Biochemist: A helix-borne phenylalanine, next to a tryptophan, stands out in this site on our target, a bacterial RelE/ParE family toxin from a type II toxin-antitoxin system.

The target sequence is: MIPLTNRFTVAYLVNFRVDLETIPDQARQEIRRTMHQISEAVTTVPAASPFWSSMKESLLQIDVEGWRVVYRIDVARQQIAVVELHQLRK

The starting binder, a nanobody numbered sequentially along its chain, is: QVQLQQSGGGLVQAGGSLRLSCAASGRTFSDYIFGWFRQAPGKEREFVGGILLSIGLITYADSVRGRFTISRDDAKATVYLQMNSLKPEDTAVYYCATPGSPSTTSRLGPFDIWGQGTQVTVSS

In silico complex, binder last:
Amino acid sequence: MIPLTNRFTVAYLVNFRVDLETIPDQARQEIRRTMHQISEAVTTVPAASPFWSSMKESLLQIDVEGWRVVYRIDVARQQIAVVELHQLRK
Amino acid sequence: QVQLQQSGGGLVQAGGSLRLSCAASGRTFSDYIFGWFRQAPGKEREFVGGILLSIGLITYADSVRGRFTISRDDAKATVYLQMNSLKPEDTAVYYCATPGSPSTTSRLGPFDIWGQGTQVTVSS
Repeated sequence: MIPLTNRFTVAYLVNFRVDLETIPDQARQEIRRTMHQISEAVTTVPAASPFWSSMKESLLQIDVEGWRVVYRIDVARQQIAVVELHQLRK
Repeated sequence: QVQLQQSGGGLVQAGGSLRLSCAASGRTFSDYIFGWFRQAPGKEREFVGGILLSIGLITYADSVRGRFTISRDDAKATVYLQMNSLKPEDTAVYYCATPGSPSTTSRLGPFDIWGQGTQVTVSS
């Protein structure tokens, strides 16, 4: 049986090295939870939806526990690509 | 189950502005997507724009990009369509729509709950 899903996955691109070691465990967990929630939310949009055909490439951002997560939705790969993480100034 | 109550609409001169409202009632304003659609006389229904509420992702059809803005008021469980720089070709019945149950498998079309429709007429 082949699943008929258009699930999105989260990819943390490899150049996070500077920020991962400095992220407190609680914030890191919330970032992962938030990005997973985003992937699940995006998965609810059917692939043939006019929502996707009207989308333009853009960098998106969300602030989680004092950290800014910059990401892109790659519809073709069904992937939420996290491309930057940086700490917000107090 | 979610029910959608639309308001706003009416007659406006070209170049004018109008704001449509879509109030969701029922269990959840929701982590769902809302879509705005329109149908002009003798034409097929077309997508105007949508918002994925859980992450604030908004998209617009090319014909309205830069003129229309989607927004939300979580306290009122309401999504808005702000229409600026209106043109006669924007004349249509406007609908808001959302998926039904969150637990529904999504391979079928997601927009199965529709508002009642609101007439927008743009005179030249």

Structural biologist: All structures and binding effects here come from prediction, not laboratory measurement. The starting nanobody has no reliable pose on the target. It is our first baseline, meaning the best design so far, on which each mutant is built.

Biochemist: What do T104S and P110G, both in CDR3, do to the interaction?

Structural biologist: They tighten it greatly in the prediction, and this mutant becomes the baseline. A pose emerges, although binder S104 makes no steady contact and G110 only grazes target P46. Replacing rigid proline with glycine may let the loop settle, but neither substitution is tested alone.

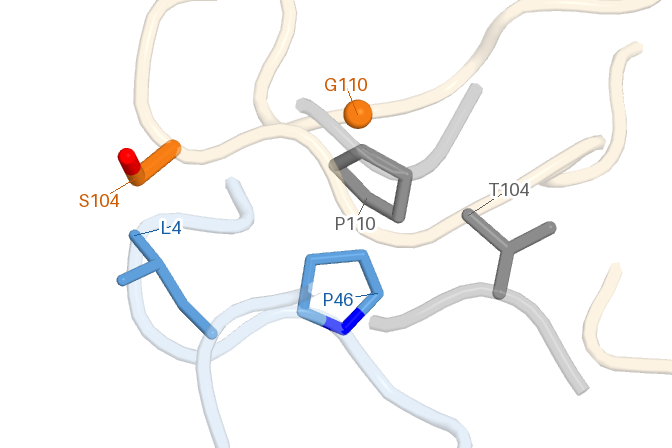
P110G and T104S with target L4 and P46, the old binder overlaid on the new pose, old side chains gray, new ones orange and target residues blue. Only one of the repeated predictions is pictured each time, with dashes for its possible hydrogen bonds; a bond that most other predictions lack is treated as absent in the text.

Biochemist: Do G50I and I55M in CDR2, with G109I in CDR3, tighten or loosen the modelled complex?

Structural biologist: They loosen it greatly, leaving no dependable predicted pose. In the baseline, binder I55 rests against target I38, while the glycines skim target F51 and the stretch around P50. Those glycine sites may lack room for isoleucine.

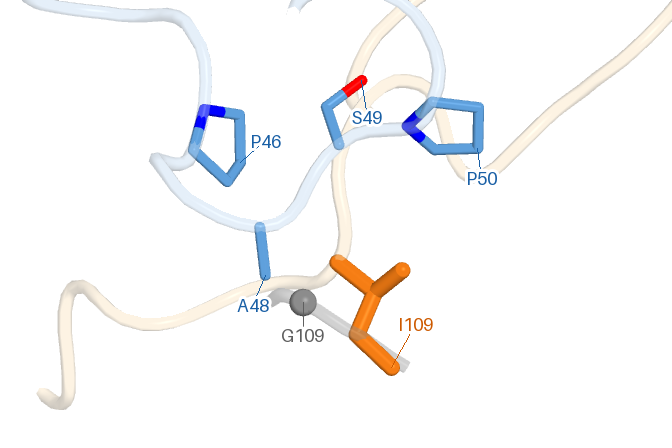
G109I with target P46, A48, S49 and P50.

Biochemist: Is the mutant with G50L and, in CDR3, F111L worse at binding than the baseline?

Structural biologist: Yes, it is predicted to be far worse, with no settled pose. In the baseline, binder F111 only brushes target S49 and P50. Bulk at binder position 50 is again a suspect, though not isolated.

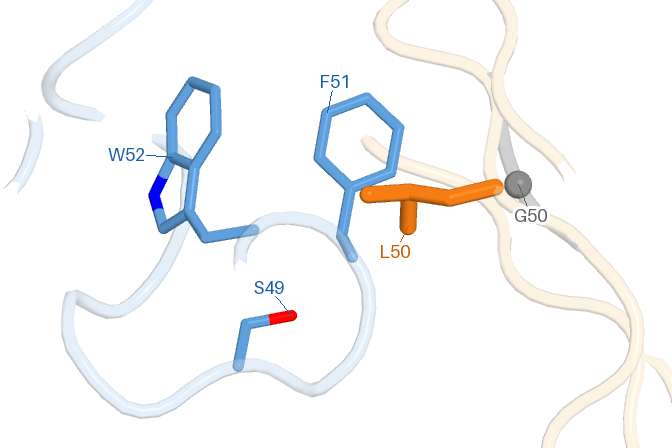
G50L overlaid on the earlier pose, with target S49, F51 and W52.

Biochemist: Does the nanobody bind better with I55F and L57F in CDR2?

Structural biologist: No, predicted binding is worse. Binder F55 keeps target I38 and adds neighbours, but position 57 trades target F51, W52 and M55 for I38, V42, Y71 and I73. Binder T59 even gains hydrogen bonds. Perhaps the two rings pull CDR2 away from a better fit around target F51.

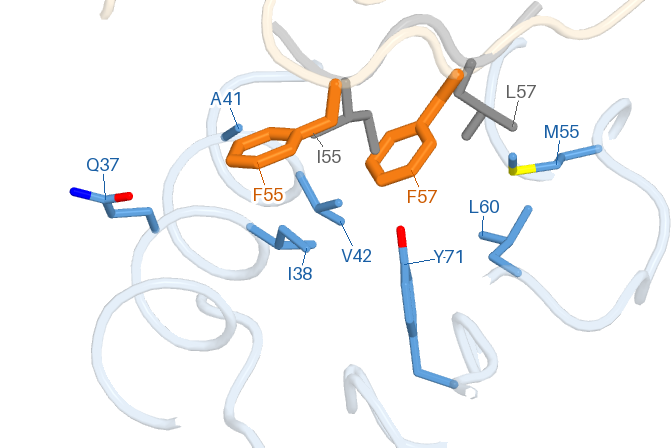
L57F and I55F among target I38, A41, V42, L60 and Y71.

Biochemist: For G50S alone, which way does binding move?

Structural biologist: Sharply downward in the model. Serine, like glycine, hardly touches target F51, but the pose shifts. Despite some new contacts, binder framework residues F47 and R65 leave target F51 and K56, respectively. Even a small side chain seems unwelcome, suggesting a need for glycine's compactness or backbone freedom.

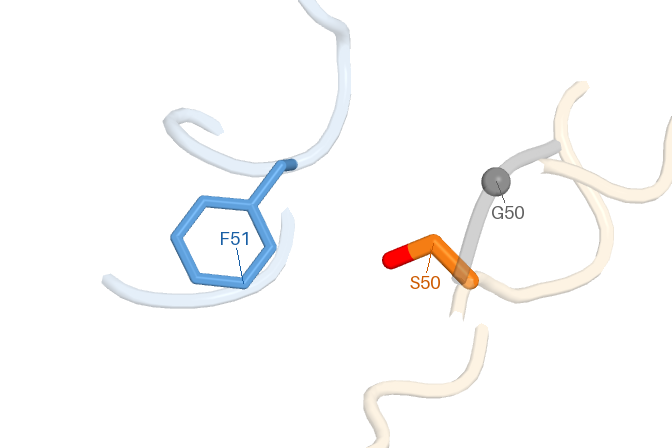
G50S beside target F51.

Biochemist: What does S54A in CDR2 do to the interaction?

Structural biologist: It tightens the predicted interaction and joins the baseline. Either residue only brushes target A41, but binder L52 now packs against target F51. Dropping the hydroxyl may suit this nonpolar neighbourhood and help the loop seat itself.

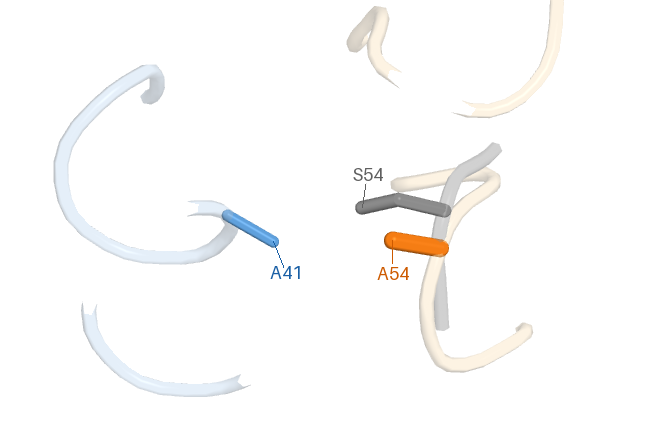
S54A beside target A41.

Biochemist: In the model, do I33T in CDR1 and L52F in CDR2 tighten or loosen the complex?

Structural biologist: They loosen the modelled complex greatly. Both positions keep their target partners, including V45 and F51, yet the pose shifts and binder P99 loses target P46. A more polar residue and a bulkier one may fit this hydrophobic patch poorly even while touching it.

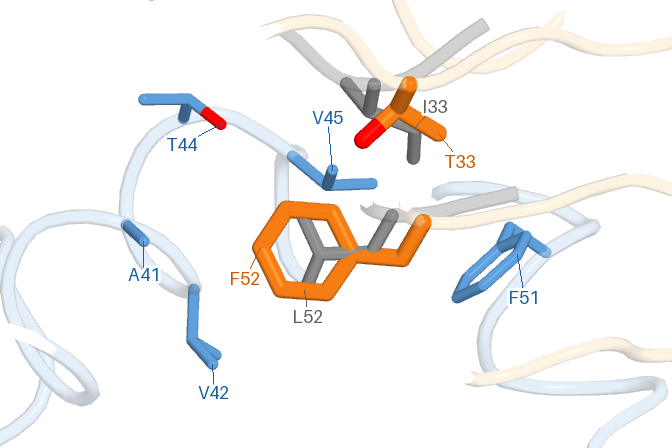
L52F and I33T with target A41, V42, V45 and F51.

Biochemist: Is L52F by itself worse than the baseline?

Structural biologist: Yes, far worse by prediction. Leucine reaches target A41, V42, V45 and F51, whereas phenylalanine keeps only the first two. Binder T59 loses its hydrogen bond to the target F51 backbone, and binder P99 again loses its packing. So L52F suffices for a large loss, probably because a rigid ring cannot nestle where leucine does.

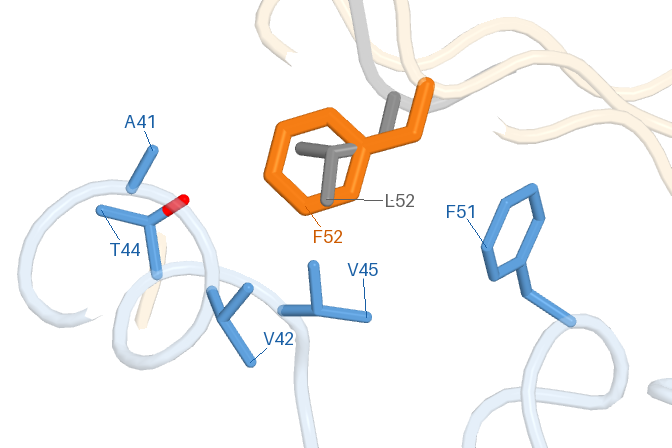
L52F with target A41, V42, V45 and F51.

Biochemist: Does the nanobody bind better with I55W and T59F in CDR2?

Structural biologist: No, computed binding is far worse, and no reliable pose remains. Phenylalanine lacks the hydroxyl that binder T59 can offer the target F51 backbone, and tryptophan may crowd target I38. Either could be responsible.

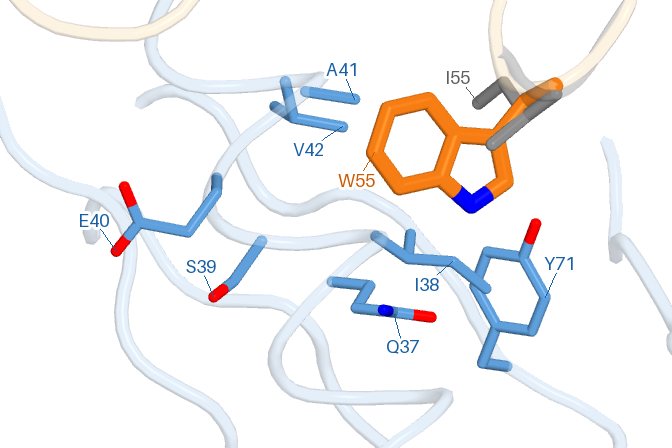
I55W overlaid on the earlier pose, with target Q37, I38, A41 and Y71.

Biochemist: Which direction does binding take with T59R?

Structural biologist: Downward in the prediction. Arginine still lies against target F51, S54 and M55, but the hydrogen bond to the F51 backbone is gone. Binder R65 also loses its contacts with target S54 and K56. Binder L57 gains target L60, which apparently does not compensate for the missing hydrogen bonds.

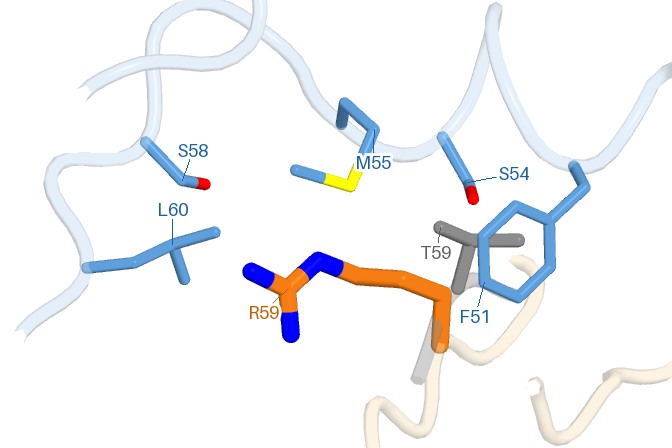
T59R with target F51, S54 and M55.

Biochemist: What do T59V, G109N and F111L do to the interaction?

Structural biologist: They loosen it greatly in the model, leaving no trustworthy pose. Valine mimics threonine's shape but its side chain cannot hydrogen-bond. That may matter, although the two CDR3 substitutions, at positions lightly touching target P46, could also disturb their loop.

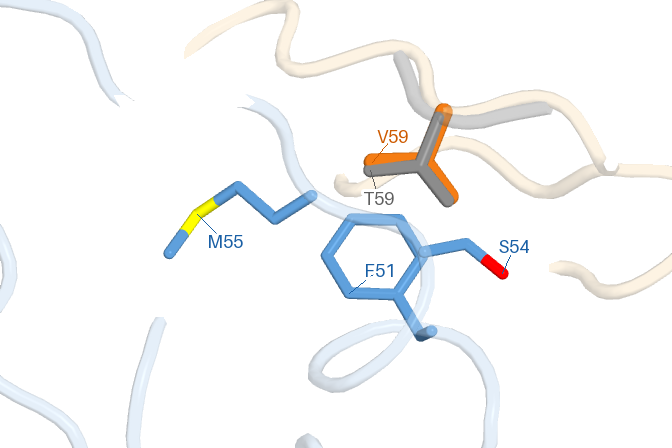
T59V overlaid on the earlier pose, with target F51, S54 and M55.

Biochemist: Does I33L, with S103Y and L108Y in CDR3, tighten or loosen the complex?

Structural biologist: Together they tighten the predicted complex, and all three enter the baseline. Binder L33 keeps target V45 and F51, while binder Y103 has no steady partner and Y108 just grazes target P50. Binder P102 and F111 now pack against target T44 and P50, respectively, though binder L52 loses target A41. CDR3 may be better seated, but no single substitution can take the credit.

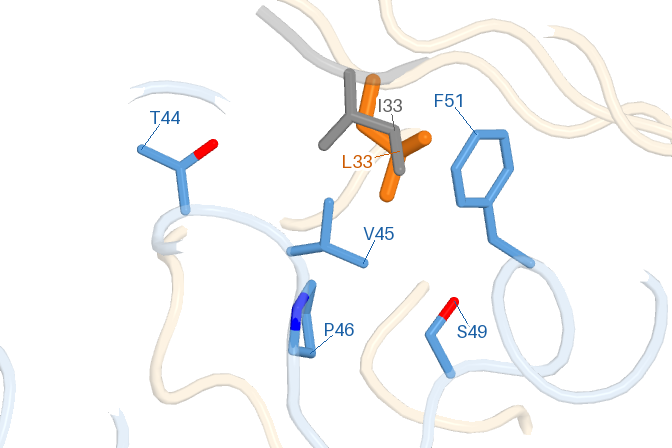
I33L with target T44, V45, P46 and F51.

Biochemist: Is the T59L mutant worse at binding than that baseline?

Structural biologist: Yes, it is predicted to be worse. Leucine preserves the packing against target F51, S54 and M55 but loses the backbone hydrogen bond, and binder R65 loses its own to target S54. As with arginine, covering the same surface seems insufficient without threonine's hydroxyl.

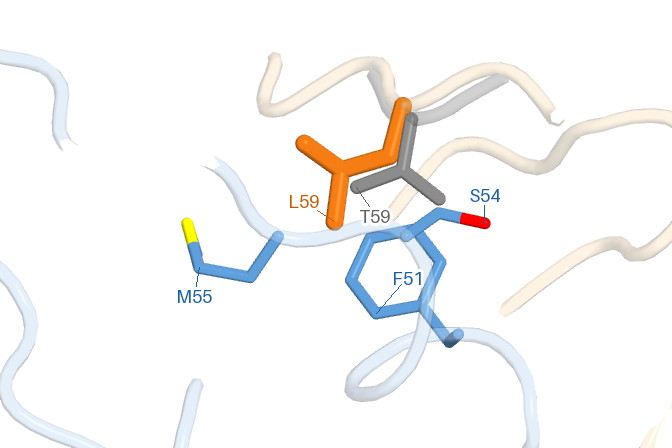
T59L with target F51, S54 and M55.

Biochemist: Does the nanobody bind better with L57I?

Structural biologist: No, modelled binding is worse. Isoleucine keeps target F51 but exchanges L60 for M55, and binder T59 loses its hydrogen bond to target F51. The two side chains are the same size, so branching nearer the backbone probably unsettles this part of CDR2.

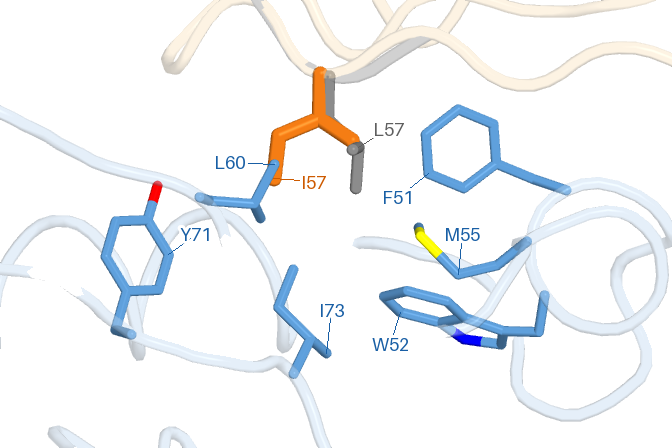
L57I with target F51, W52, M55 and L60.

Biochemist: Which way does binding move with I51V in CDR2?

Structural biologist: It stays about the same in the prediction, and the baseline keeps isoleucine. Both residues only skim target F51, so the missing methyl group probably contributes little to the interface.

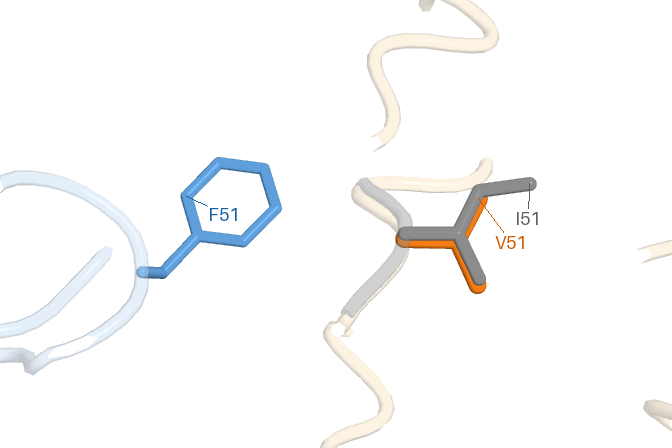
I51V beside target F51.

Biochemist: What do L57Y and Y103M do to the interaction?

Structural biologist: They loosen the predicted interaction, despite several new contacts. Binder Y57 adds hydrogen bonds to target S54 and the M55 backbone, binder M103 reaches target L4 and T5, and binder T59 and G109 gain hydrogen bonds too. However, binder L52 comes off target V42 and F51, and binder F47 off target S54. That lost packing may outweigh the gains.

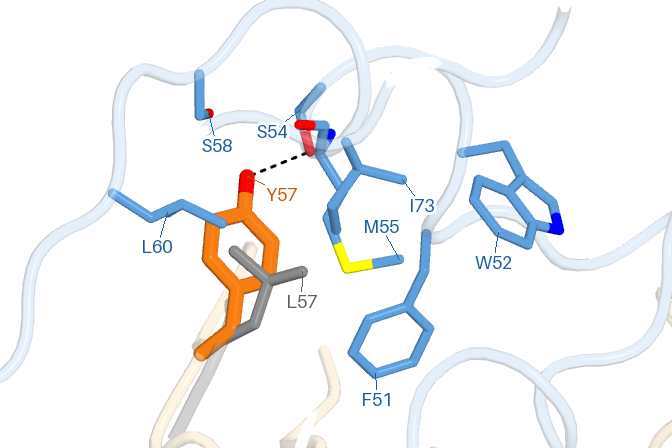
L57Y with target F51, S54, M55 and L60.

Biochemist: Do A54S, Y103S and S104T, each restoring a starting residue, tighten or loosen the complex?

Structural biologist: They loosen the modelled complex. Binder position 54 still brushes target A41 and position 103 still lacks a steady partner, but position 104 stops grazing target P46, and binder P102 loses target T44. The result agrees with the earlier benefit of alanine at 54, though these small contact changes cannot apportion the loss.

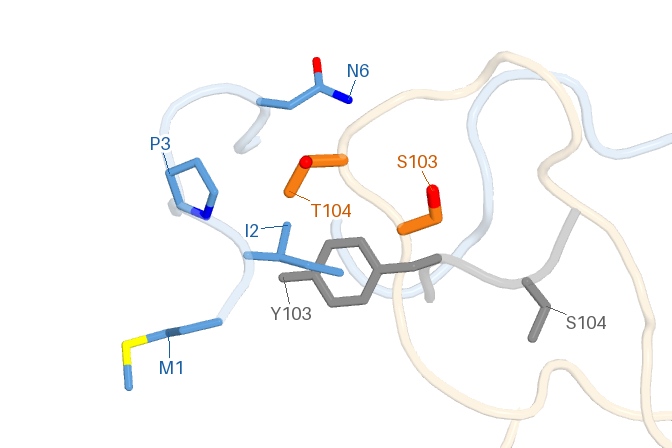
Y103S and S104T with target M1, I2, P3 and N6.

Biochemist: Which design comes out best overall?

Structural biologist: The one carrying I33L, S54A, S103Y, T104S, L108Y and P110G. It is predicted to bind far better than the start, with moderate confidence in its interface.

Its sequence is: QVQLQQSGGGLVQAGGSLRLSCAASGRTFSDYLFGWFRQAPGKEREFVGGILLAIGLITYADSVRGRFTISRDDAKATVYLQMNSLKPEDTAVYYCATPGSPYSTSRYGGFDIWGQGTQVTVSS

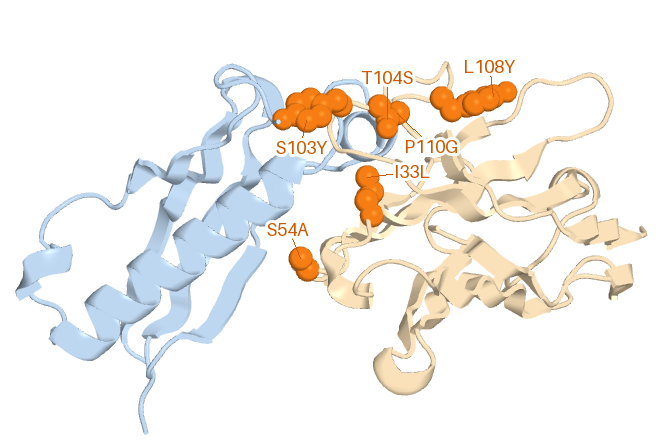
The whole final complex, with the target pale blue, the binder pale orange and side chains that differ from the start as orange spheres.

Biochemist: So what does this target want from a binder?

Structural biologist: The predictions favor aliphatic side chains fitted around target F51. Binder L33, L52 and L57 all meet that ring and between them reach target V42, V45 and L60, while binder I55 covers target I38. Binder T59 adds both packing and a hydrogen bond to the target F51 backbone.

Around that core, binder F47 and F111 lie against target P50, and binder P99 and P102 against target P46 and T44. Binder D62 forms a salt bridge with target K56, and binder R65 hydrogen-bonds to the target S54 backbone.

The predictions also favor small residues where the binder hardly touches: glycine at 50, alanine at 54 and, less certainly, glycines at 109 and 110. They argue against enlarging position 50, replacing T59, or putting phenylalanine at 52 or isoleucine at 57. Rings at 55 and 57 also fare poorly, though only seen in combined substitutions. Extra contacts appear to be worth little when they disturb the fit around target F51.